Target: helix-turn-helix domain-containing protein, from Bacillaceae

Target sequence: MNNKDREIEYHTSNALNLTNDLINNLNHDPKRKIAIAIKNAMHSHDLSIRKLADKIEDTSHPQIIRITNRSNYNIDTLIKVLNALNLEIEIKPKI

Starting binder, the first parent: SERIRFTFENGAPPFTMIRLSDTLFRVVVEDPEDLEAFAEANDLSLDQMGGIFLAFVLAEAGLAGRGMTVRARLEERPDSIRYTYRLN

Structure prediction before any mutation:
Amino acid sequence: MNNKDREIEYHTSNALNLTNDLINNLNHDPKRKIAIAIKNAMHSHDLSIRKLADKIEDTSHPQIIRITNRSNYNIDTLIKVLNALNLEIEIKPKI
Amino acid sequence: SERIRFTFENGAPPFTMIRLSDTLFRVVVEDPEDLEAFAEANDLSLDQMGGIFLAFVLAEAGLAGRGMTVRARLEERPDSIRYTYRLN
């Protein structure tokens, strides 16, 4: 058995600080807009991550999770996901 | 027991919070790979993710902003990850 059931002790001030830091990092992540667009499109198509993976050749549930969680992911995987959801990326100069 | 489903626009993994009693709450993540990938992307352990979930539990329990120590049990399974919090 490789289950790692364990007891953990939390101090609520540390939990709050960690949570605030995470929220701030997520709000400033440049990949945030991509992840939101994909999740919204999945909702509009009534697709779970697993159902979306089933629609895309050679793409797995974990590969899609990496995109929606703004982890490291292959740009080719992103392109496949966008195509399946009828989305495209537009690149513009910054103002 | 009461159940609340939390979903997020910011990419955080959805989870279910279950109020088992006035002082006992459980957070269930039904996609362990989603949680693990999210934690890794943010340089967090699953132990630290329990602290993130605790902030939501405290708000739901009406204990937000209270300085206290909370004990939790983390249970990792192939089809779920669960955190059970004791608030006394």

Every structure and every binding effect described here is computed from predicted structures; none has been measured.

## Step 1: Pro14→Asp / Gly67→Glu

The Pro14→Asp/Gly67→Glu variant of the binder is predicted to engage the target more strongly than the parent does. Both mutations sit in loops. Pro14 has no steady partner, whereas Asp14 forms a salt bridge with target Lys39 and a hydrogen bond to target His43. Residue 67 only grazes the target, at Thr12 before and at Thr12 and Ser13 after. An acid facing a lysine is a plausible source of the gain, but the two mutations are not separated. The double mutant becomes the parent.

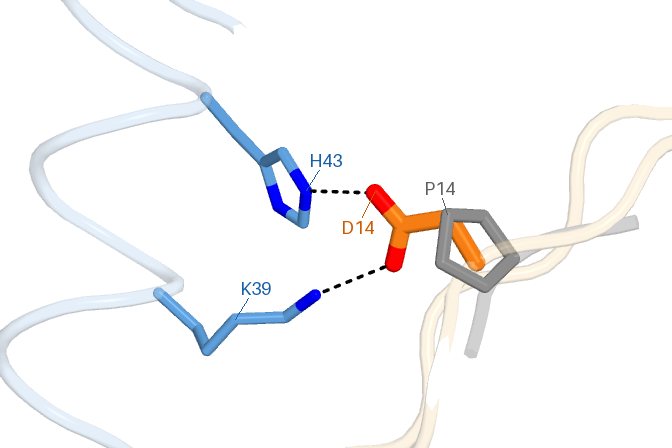
Close-up of Pro14→Asp, with the old side chain in gray, the new one in orange and target residues Lys39 and His43 in blue. Only one of the repeated predictions is pictured each time, with dashes for its possible hydrogen bonds; the text follows the consensus of the predictions, so the two can differ.

## Step 2: Phe38→Leu / Gly65→Ser

Predicted annotation for Phe38→Leu/Gly65→Ser: strongly affinity-reducing. Phe38, on the binder's first helix, rests against target Leu22, Leu26 and Asn69. Leu38 keeps only faint contact with Leu26 and Asn69. Residue 65, in a loop, has no steady contact in either form. Hydrogen bonds from Asp14 to target His43 and from Asp31 to target His61 also disappear, although Asp34 gains a salt bridge with target Lys39. Leucine is smaller than phenylalanine and lacks its flat ring, which may leave the target's leucines poorly covered. The parent stays as it was.

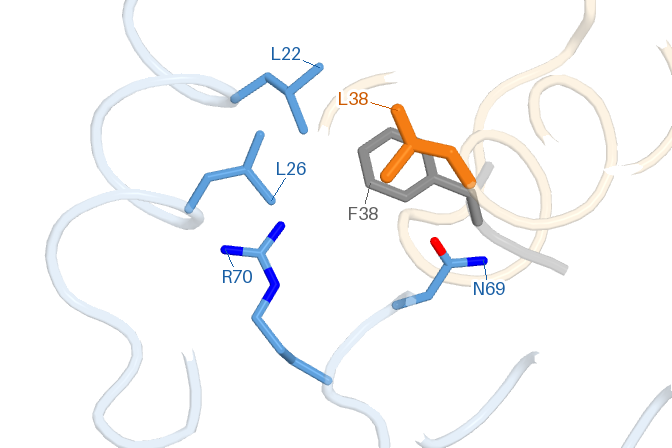
Close-up of Phe38→Leu, with target residues Leu22, Leu26, Asn69 and Arg70.

## Step 3: Asn42→Phe

The interaction made by the Asn42→Phe variant is predicted to lose strength against the parent. Residue 42 is on the first helix, where Asn42 lies against target Leu22. Phe42 reaches further, touching Leu22, Asn25 and Leu26. Elsewhere, Thr7 and Asp14 lose their contacts with target His43, and Asn10 comes away from target Leu26. More greasy contact at one position does not guarantee a better interface; the large ring may disturb its surroundings. The mutation is not carried forward.

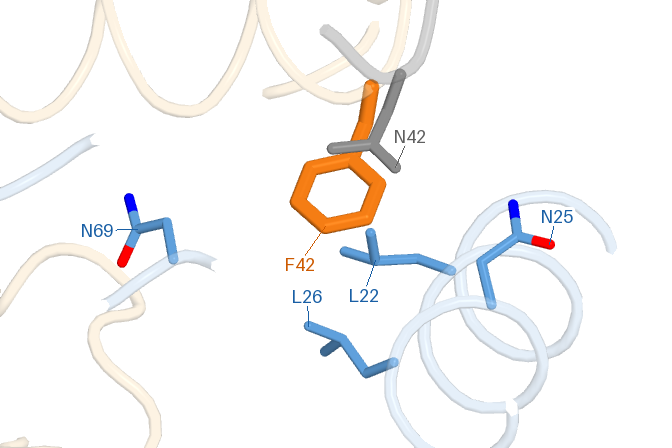
Close-up of Asn42→Phe, with target residues Leu22, Asn25, Leu26 and Asn69.

## Step 4: Asp31→Ser / Leu58→Phe

The Asp31→Ser/Leu58→Phe variant of the binder is predicted to engage the target less strongly than the parent does. Asp31, in a loop, hydrogen-bonds to target His61; Ser31 has no steady partner. On the second helix, residue 58 sits against target Thr12 as either leucine or phenylalanine. The salt bridge between Asp14 and target Lys39 is lost as well. Serine is shorter than aspartate and uncharged, which may explain the lost contact with His61, but the pair was tested only together. The parent is unchanged.

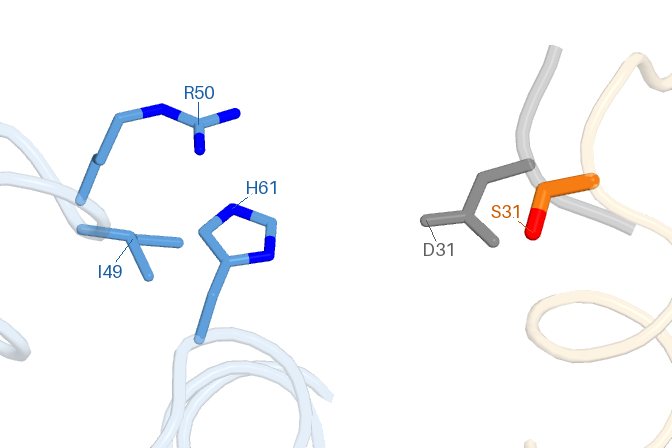
Close-up of Asp31→Ser, with target residues Ile49, Arg50 and His61.

## Step 5: Ala41→His

Predicted annotation for Ala41→His: affinity-enhancing. Residue 41 is on the first helix, and Ala41 makes only slight contact with target Asn69. The His41 side chain hydrogen-bonds to the backbone of target Arg70 and rests against target Ser71. Since this mutation stands alone, the predicted gain belongs to it. A larger, polar side chain probably helps by reaching a part of the target that alanine is too short to use. His41 is carried forward in the new parent.

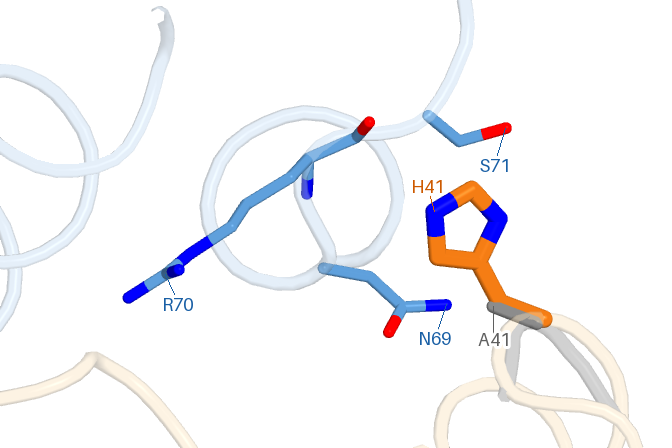
Close-up of Ala41→His, with target residues Asn69, Arg70 and Ser71.

## Step 6: Asp34→Tyr

The interaction made by the Asp34→Tyr variant is predicted to lose strength against the parent. Asp34, on the first helix, lies against target Ile49 and Ile65. Tyr34 keeps both, adds Thr68 and Asn69, and hydrogen-bonds to the backbone of Thr68. Meanwhile Thr7 and Asp14 lose their contacts with target His43. The local contacts alone would suggest an improvement, so they do not explain the result. One possibility is that the negative charge is useful here, with target Lys39 nearby. The parent keeps Asp34.

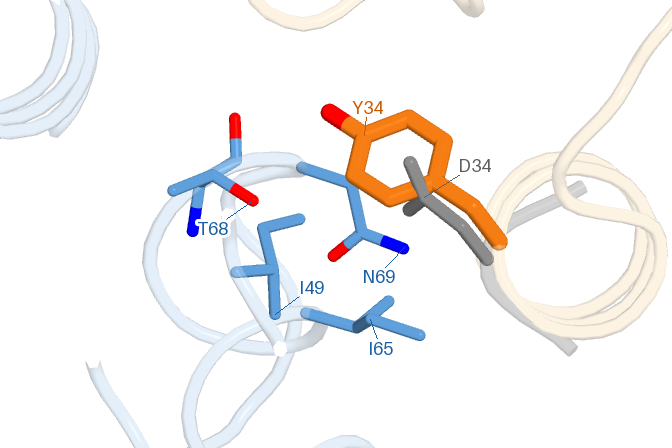
Close-up of Asp34→Tyr, with target residues Ile49, Ile65, Thr68 and Asn69.

## Step 7: Phe6→Tyr

The Phe6→Tyr variant of the binder is predicted to engage the target more strongly than the parent does. Residue 6 lies in a loop near the start of the chain and has no steady target contact as phenylalanine or as tyrosine. The two side chains differ only by tyrosine's hydroxyl group, and no other contact changes either. The modelled interface therefore offers no explanation, and any effect would have to be indirect. Tyr6 nevertheless passes into the new parent.

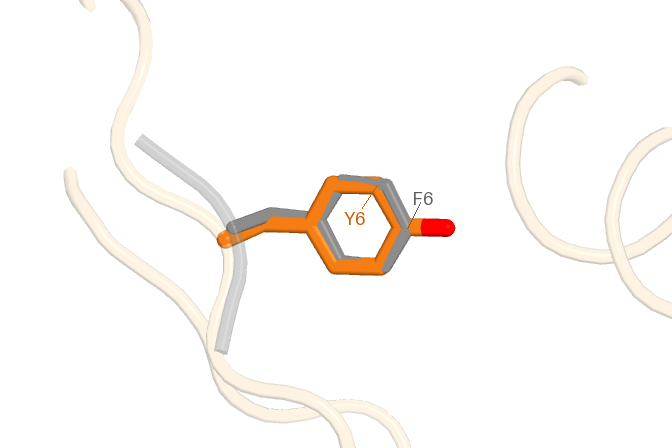
Close-up of Phe6→Tyr, where no target residue is close enough to be drawn.

## Step 8: Ala37→Lys / Leu46→Phe

Predicted annotation for Ala37→Lys/Leu46→Phe: strongly affinity-reducing. On the first helix, the backbone of Ala37 hydrogen-bonds to target Asn69; Lys37 has no steady contact. Residue 46, on the second helix, merely brushes target Arg6 in both forms. The whole binder settles differently on the target, and the backbone hydrogen bonds from Asn10 to target Arg70 and from Ala12 to target Lys39 are lost. The long lysine may not fit where alanine did, though the pair leaves this unproven. The parent is retained.

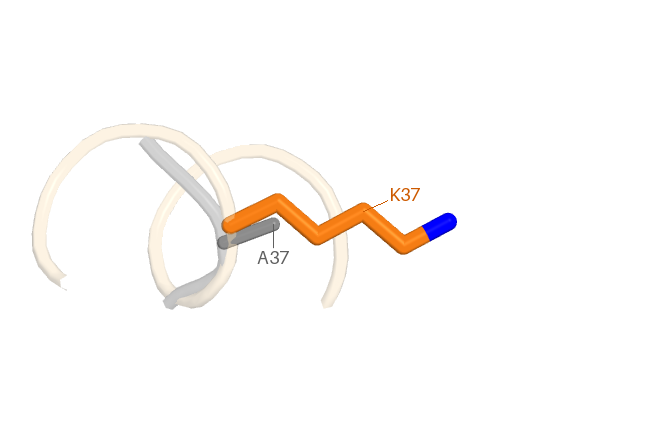
Close-up of Ala37→Lys, with the old binder laid onto the new pose and no target residue close enough to be drawn.

## Step 9: Glu30→Arg / Arg71→Glu

The interaction made by the Glu30→Arg/Arg71→Glu variant is predicted to keep roughly the strength of the parent. Glu30, in a loop, has no steady partner, and Arg30 lightly touches target Arg50. On the fourth strand, Arg71 forms a salt bridge with target Glu9; Glu71 stays against Glu9 but now brings like charge to it. Losing that attraction might be expected to cost something, yet no clear penalty appears. The salt bridge may contribute little, or the two mutations may offset each other. Neither is adopted.

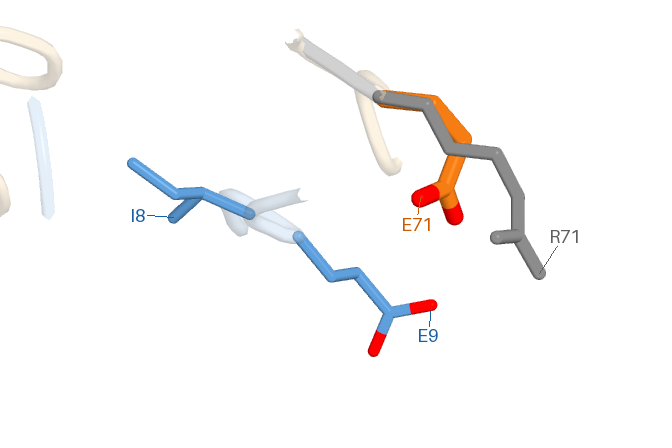
Close-up of Arg71→Glu, with target residues Ile8 and Glu9.

## Step 10: Pro13→Ile / Asp34→Ser

The Pro13→Ile/Asp34→Ser variant of the binder is predicted to engage the target less strongly than the parent does. Pro13, in a loop, only skims target Lys39, and Ile13 loses even that. Asp34 touches target Ile49 and Ile65, while Ser34 keeps only Ile65. Backbone hydrogen bonds from Ala12 to Lys39 and from Ala37 to target Asn69 also vanish, despite new contacts from Phe8 to target Leu22 and Leu26. As with Tyr34, the acid is gone, which may matter, but Ile13 could share the blame. The parent stands.

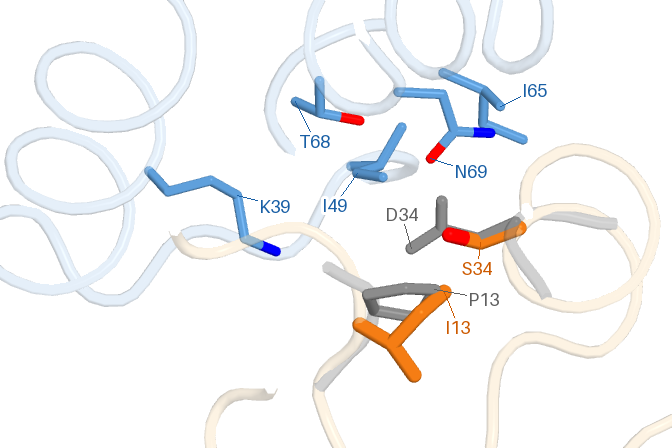
Close-up of Asp34→Ser and Pro13→Ile, with target residues Lys39, Ile49, Ile65, Thr68 and Asn69.

## Step 11: Phe38→Ile / Ile52→Val

Predicted annotation for Phe38→Ile/Ile52→Val: strongly affinity-reducing. Phe38 covers target Leu22 and Leu26; Ile38 reaches neither and just touches target Asn69. On the second helix, Val52 keeps all of Ile52's neighbors: target Leu18, Thr19 and Leu22. The visible damage is therefore at residue 38, where isoleucine, like leucine before it, lacks the aromatic ring. The pairing still prevents a firm assignment. Neither mutation enters the parent.

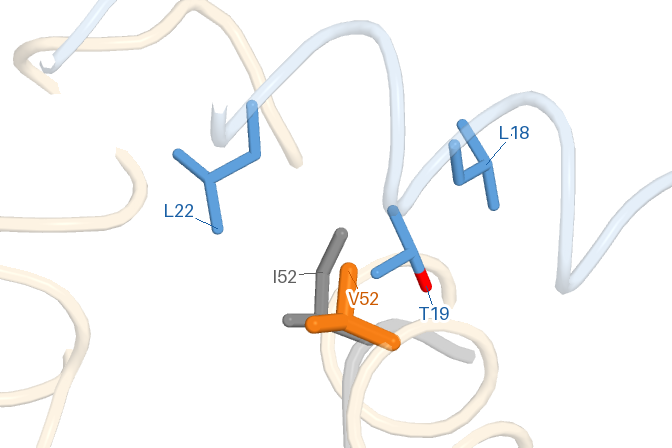
Close-up of Ile52→Val, with target residues Leu18, Thr19 and Leu22.

## Step 12: Thr7→Pro / Asn42→Asp

The interaction made by the Thr7→Pro/Asn42→Asp variant is predicted to gain strength over the parent. Thr7, in a loop, lightly touches target His43, and Pro7 has no steady contact. Asp42 stays against target Leu22, as Asn42 did, and adds a salt bridge with target Arg70. Salt bridges also appear from Glu33 to target Arg50 and from Asp34 to target Lys39, while Asn10 loses its backbone hydrogen bond to Arg70. Negative charge facing a basic surface is a reasonable explanation, although Pro7's share is unknown. Both mutations join the parent.

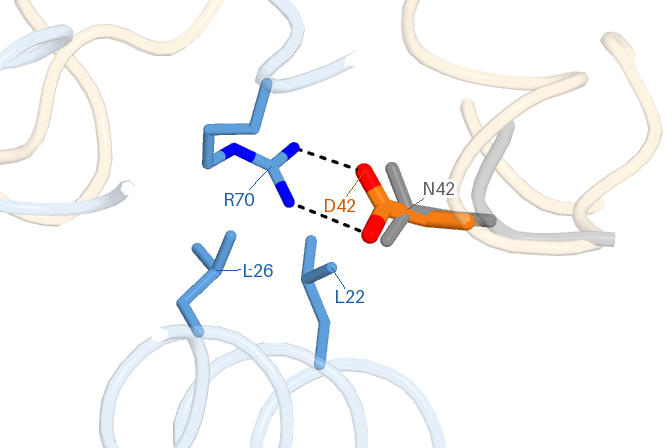
Close-up of Asn42→Asp, with target residues Leu22, Leu26 and Arg70.

## Step 13: Gly50→Phe / Val70→Tyr

The Gly50→Phe/Val70→Tyr variant of the binder is predicted to engage the target far less strongly than the parent does. Gly50, on the second helix, lies close to target Tyr10, but Phe50 has no steady contact. On the fourth strand, residue 70 keeps its backbone pairing with Tyr10, and Tyr70 also meets target Thr12. Nearby, Asp47 loses its backbone hydrogen bond to Tyr10, and Leu54 loses contact with the same residue. Two bulky rings may crowd the area around Tyr10; which one does more harm is unclear. The parent remains.

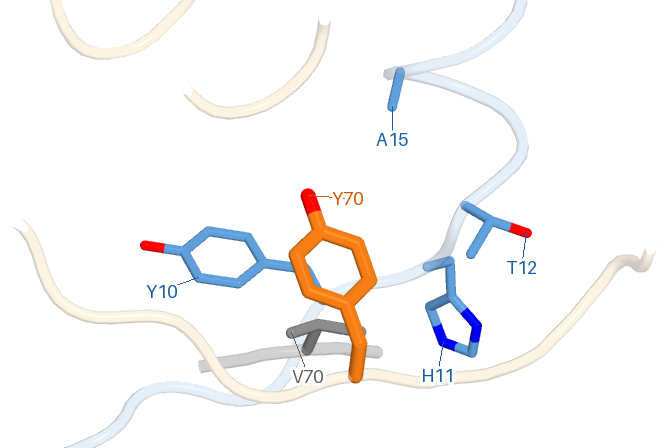
Close-up of Val70→Tyr, with target residues Tyr10, His11, Thr12 and Ala15.

## Step 14: Asp14→Glu / Gly51→Thr

Predicted annotation for Asp14→Glu/Gly51→Thr: affinity-reducing. Asp14 holds a salt bridge with target Lys39; Glu14 loses it and only grazes target His43. On the second helix, Gly51 lightly touches target Tyr10, Ala15 and Thr19, whereas Thr51 presses against Tyr10, Ala15 and Leu18. Glutamate has the same charge as aspartate but is longer, so side-chain length may matter at residue 14. Thr51 could also contribute to the loss. The parent keeps Asp14 and Gly51.

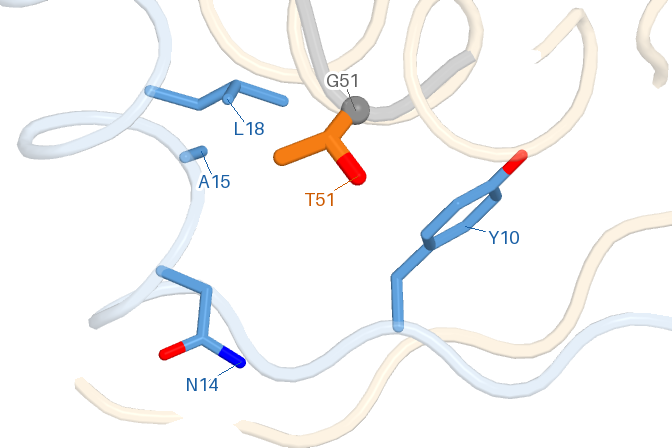
Close-up of Gly51→Thr, with target residues Tyr10, Asn14, Ala15 and Leu18.

## Step 15: Thr69→Lys

The interaction made by the Thr69→Lys variant is predicted to keep about the same strength as the parent. Thr69, on the fourth strand, lies against target Glu9 and hydrogen-bonds to target His11. Lys69 touches both residues but loses that hydrogen bond, and the salt bridge between Asp34 and target Lys39 disappears too. Lysine's positive charge beside Glu9 may make up for some of this. With no clear gain, the parent keeps Thr69.

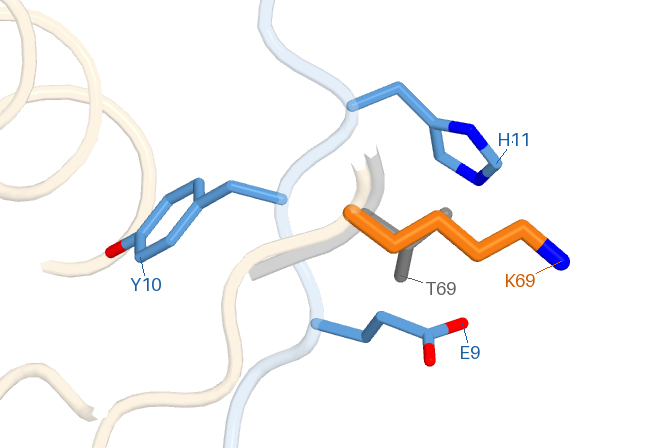
Close-up of Thr69→Lys, with target residues Glu9, Tyr10 and His11.

## Step 16: Leu74→Lys

The Leu74→Lys variant of the binder is predicted to engage the target about as strongly as the parent does. On the fourth strand, residue 74 pairs backbone to backbone with target Arg6 and lies against Arg6 and Ile8, before and after the mutation. Lys74 places like charge near Arg6, and Glu76 loses its salt bridge with that arginine. The preserved backbone pairing and side-chain contact may cushion these changes. Leu74 stays in the parent.

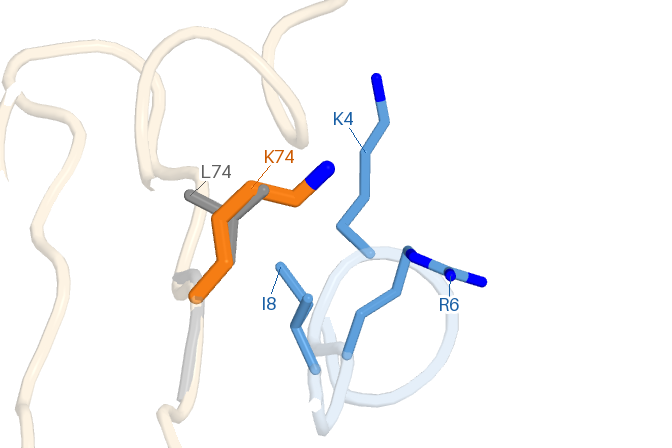
Close-up of Leu74→Lys, with target residues Lys4, Arg6 and Ile8.

## Step 17: Phe38→Asn / Glu75→Asp

Predicted annotation for Phe38→Asn/Glu75→Asp: affinity-reducing. Phe38 rests against target Leu22, Leu26 and Asn69, but Asn38 keeps only Asn69. On the fourth strand, residue 75 stays against target Asp5, an unfavorable pairing of like charges in both forms. Leu44 also loses contact with Leu22, and Arg73 loses its salt bridge with Asp5. A small polar side chain is a poor substitute for an aromatic ring beside two leucines, which probably accounts for part of the loss. The parent does not change.

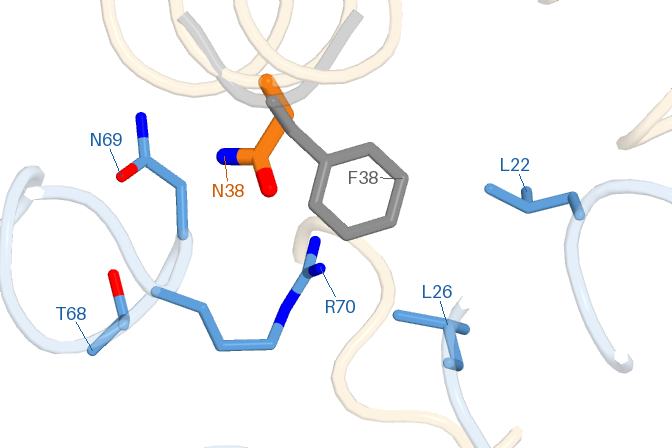
Close-up of Phe38→Asn, with target residues Leu22, Leu26, Thr68, Asn69 and Arg70.

## Step 18: Ala37→Trp

The interaction made by the Ala37→Trp variant is predicted to lose a great deal of strength against the parent. Ala37's backbone hydrogen bond to target Asn69 is lost, and Trp37 only brushes target Arg32. The binder again shifts on the target, and Glu33 gives up its salt bridge with target Arg50 and its contact with target His61. Here the mutation stands alone. Lysine and tryptophan differ in chemistry but are both much larger than alanine, so size is the likely problem. Ala37 remains in the parent.

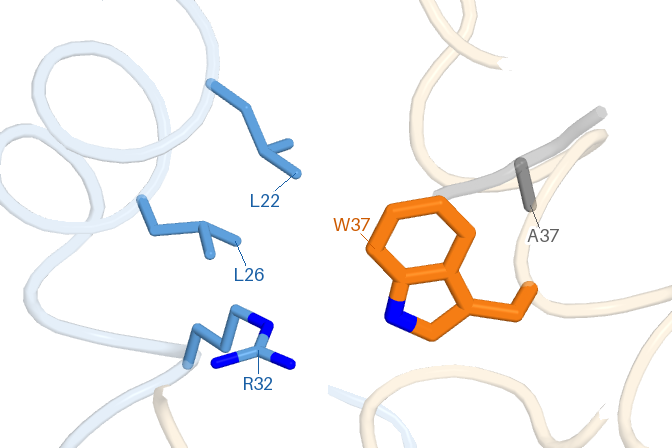
Close-up of Ala37→Trp, with the old binder laid onto the new pose and target residues Leu22, Leu26 and Arg32.

## Step 19: Ala55→Gly / Glu76→Ala

The Ala55→Gly/Glu76→Ala variant of the binder is predicted to engage the target about as strongly as the parent does. Ala55, on the second helix, touches target Thr19; Gly55 does not. On the fourth strand, Glu76 contacts target Lys4 and forms a salt bridge with target Arg6. Ala76 loses both but keeps the backbone hydrogen bond to target Asp5. That surviving bond may be the more useful part of residue 76. Neither mutation is adopted.

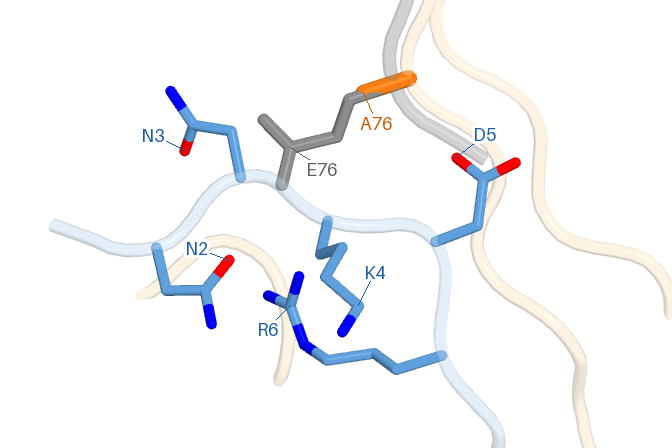
Close-up of Glu76→Ala, with target residues Asn2, Asn3, Lys4, Asp5 and Arg6.

## The final design

The overall best is the parent set at step 12, carrying Tyr6, Pro7, Asp14, His41, Asp42 and Glu67. It is predicted to bind far more strongly than the starting binder.

Final binder: SERIRYPFENGAPDFTMIRLSDTLFRVVVEDPEDLEAFAEHDDLSLDQMGGIFLAFVLAEAGLAGREMTVRARLEERPDSIRYTYRLN

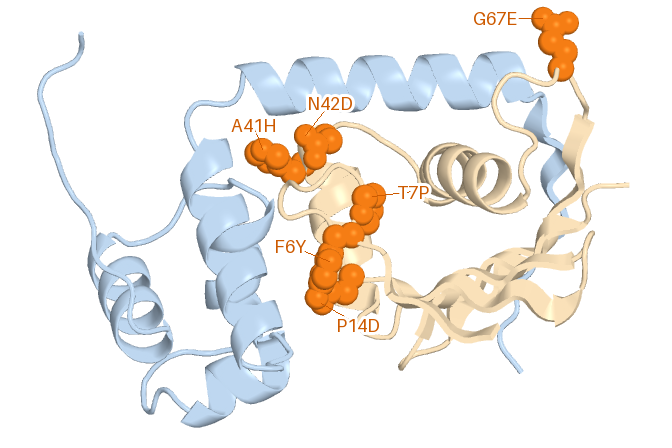
The whole final complex, with the target in pale blue, the binder in pale orange and the side chains that differ from the start as orange spheres.

## What this target wants from a binder

The predictions favor a first helix with an aromatic residue at 38, set against target Leu22 and Leu26. Leucine, isoleucine and asparagine all fare worse there, though each was tested with a second mutation. Residue 37 should stay small: both larger side chains come with a shifted pose and a large predicted loss, and tryptophan does so alone.

Around this helix, the target's Lys39, Arg50 and Arg70 favor acids. Aspartate looks best at 14, where glutamate loses the salt bridge, and at 34, where tyrosine and serine both fare worse. At 42, aspartate appears in a better design and phenylalanine in a worse one. Histidine at 41 is the clearest single gain with a visible contact to explain it.

The fourth strand pairs through its backbone with target Arg6, Ile8 and Tyr10. Its side chains at 69 and 74 tolerate lysine, and the changes tried at 71 and 76 cost little in combination, so keeping the strand in place seems to matter more than perfecting each charge. Large rings at 50 and 70 together are best avoided. Tyrosine at 6 is favored too, for reasons the contacts do not show.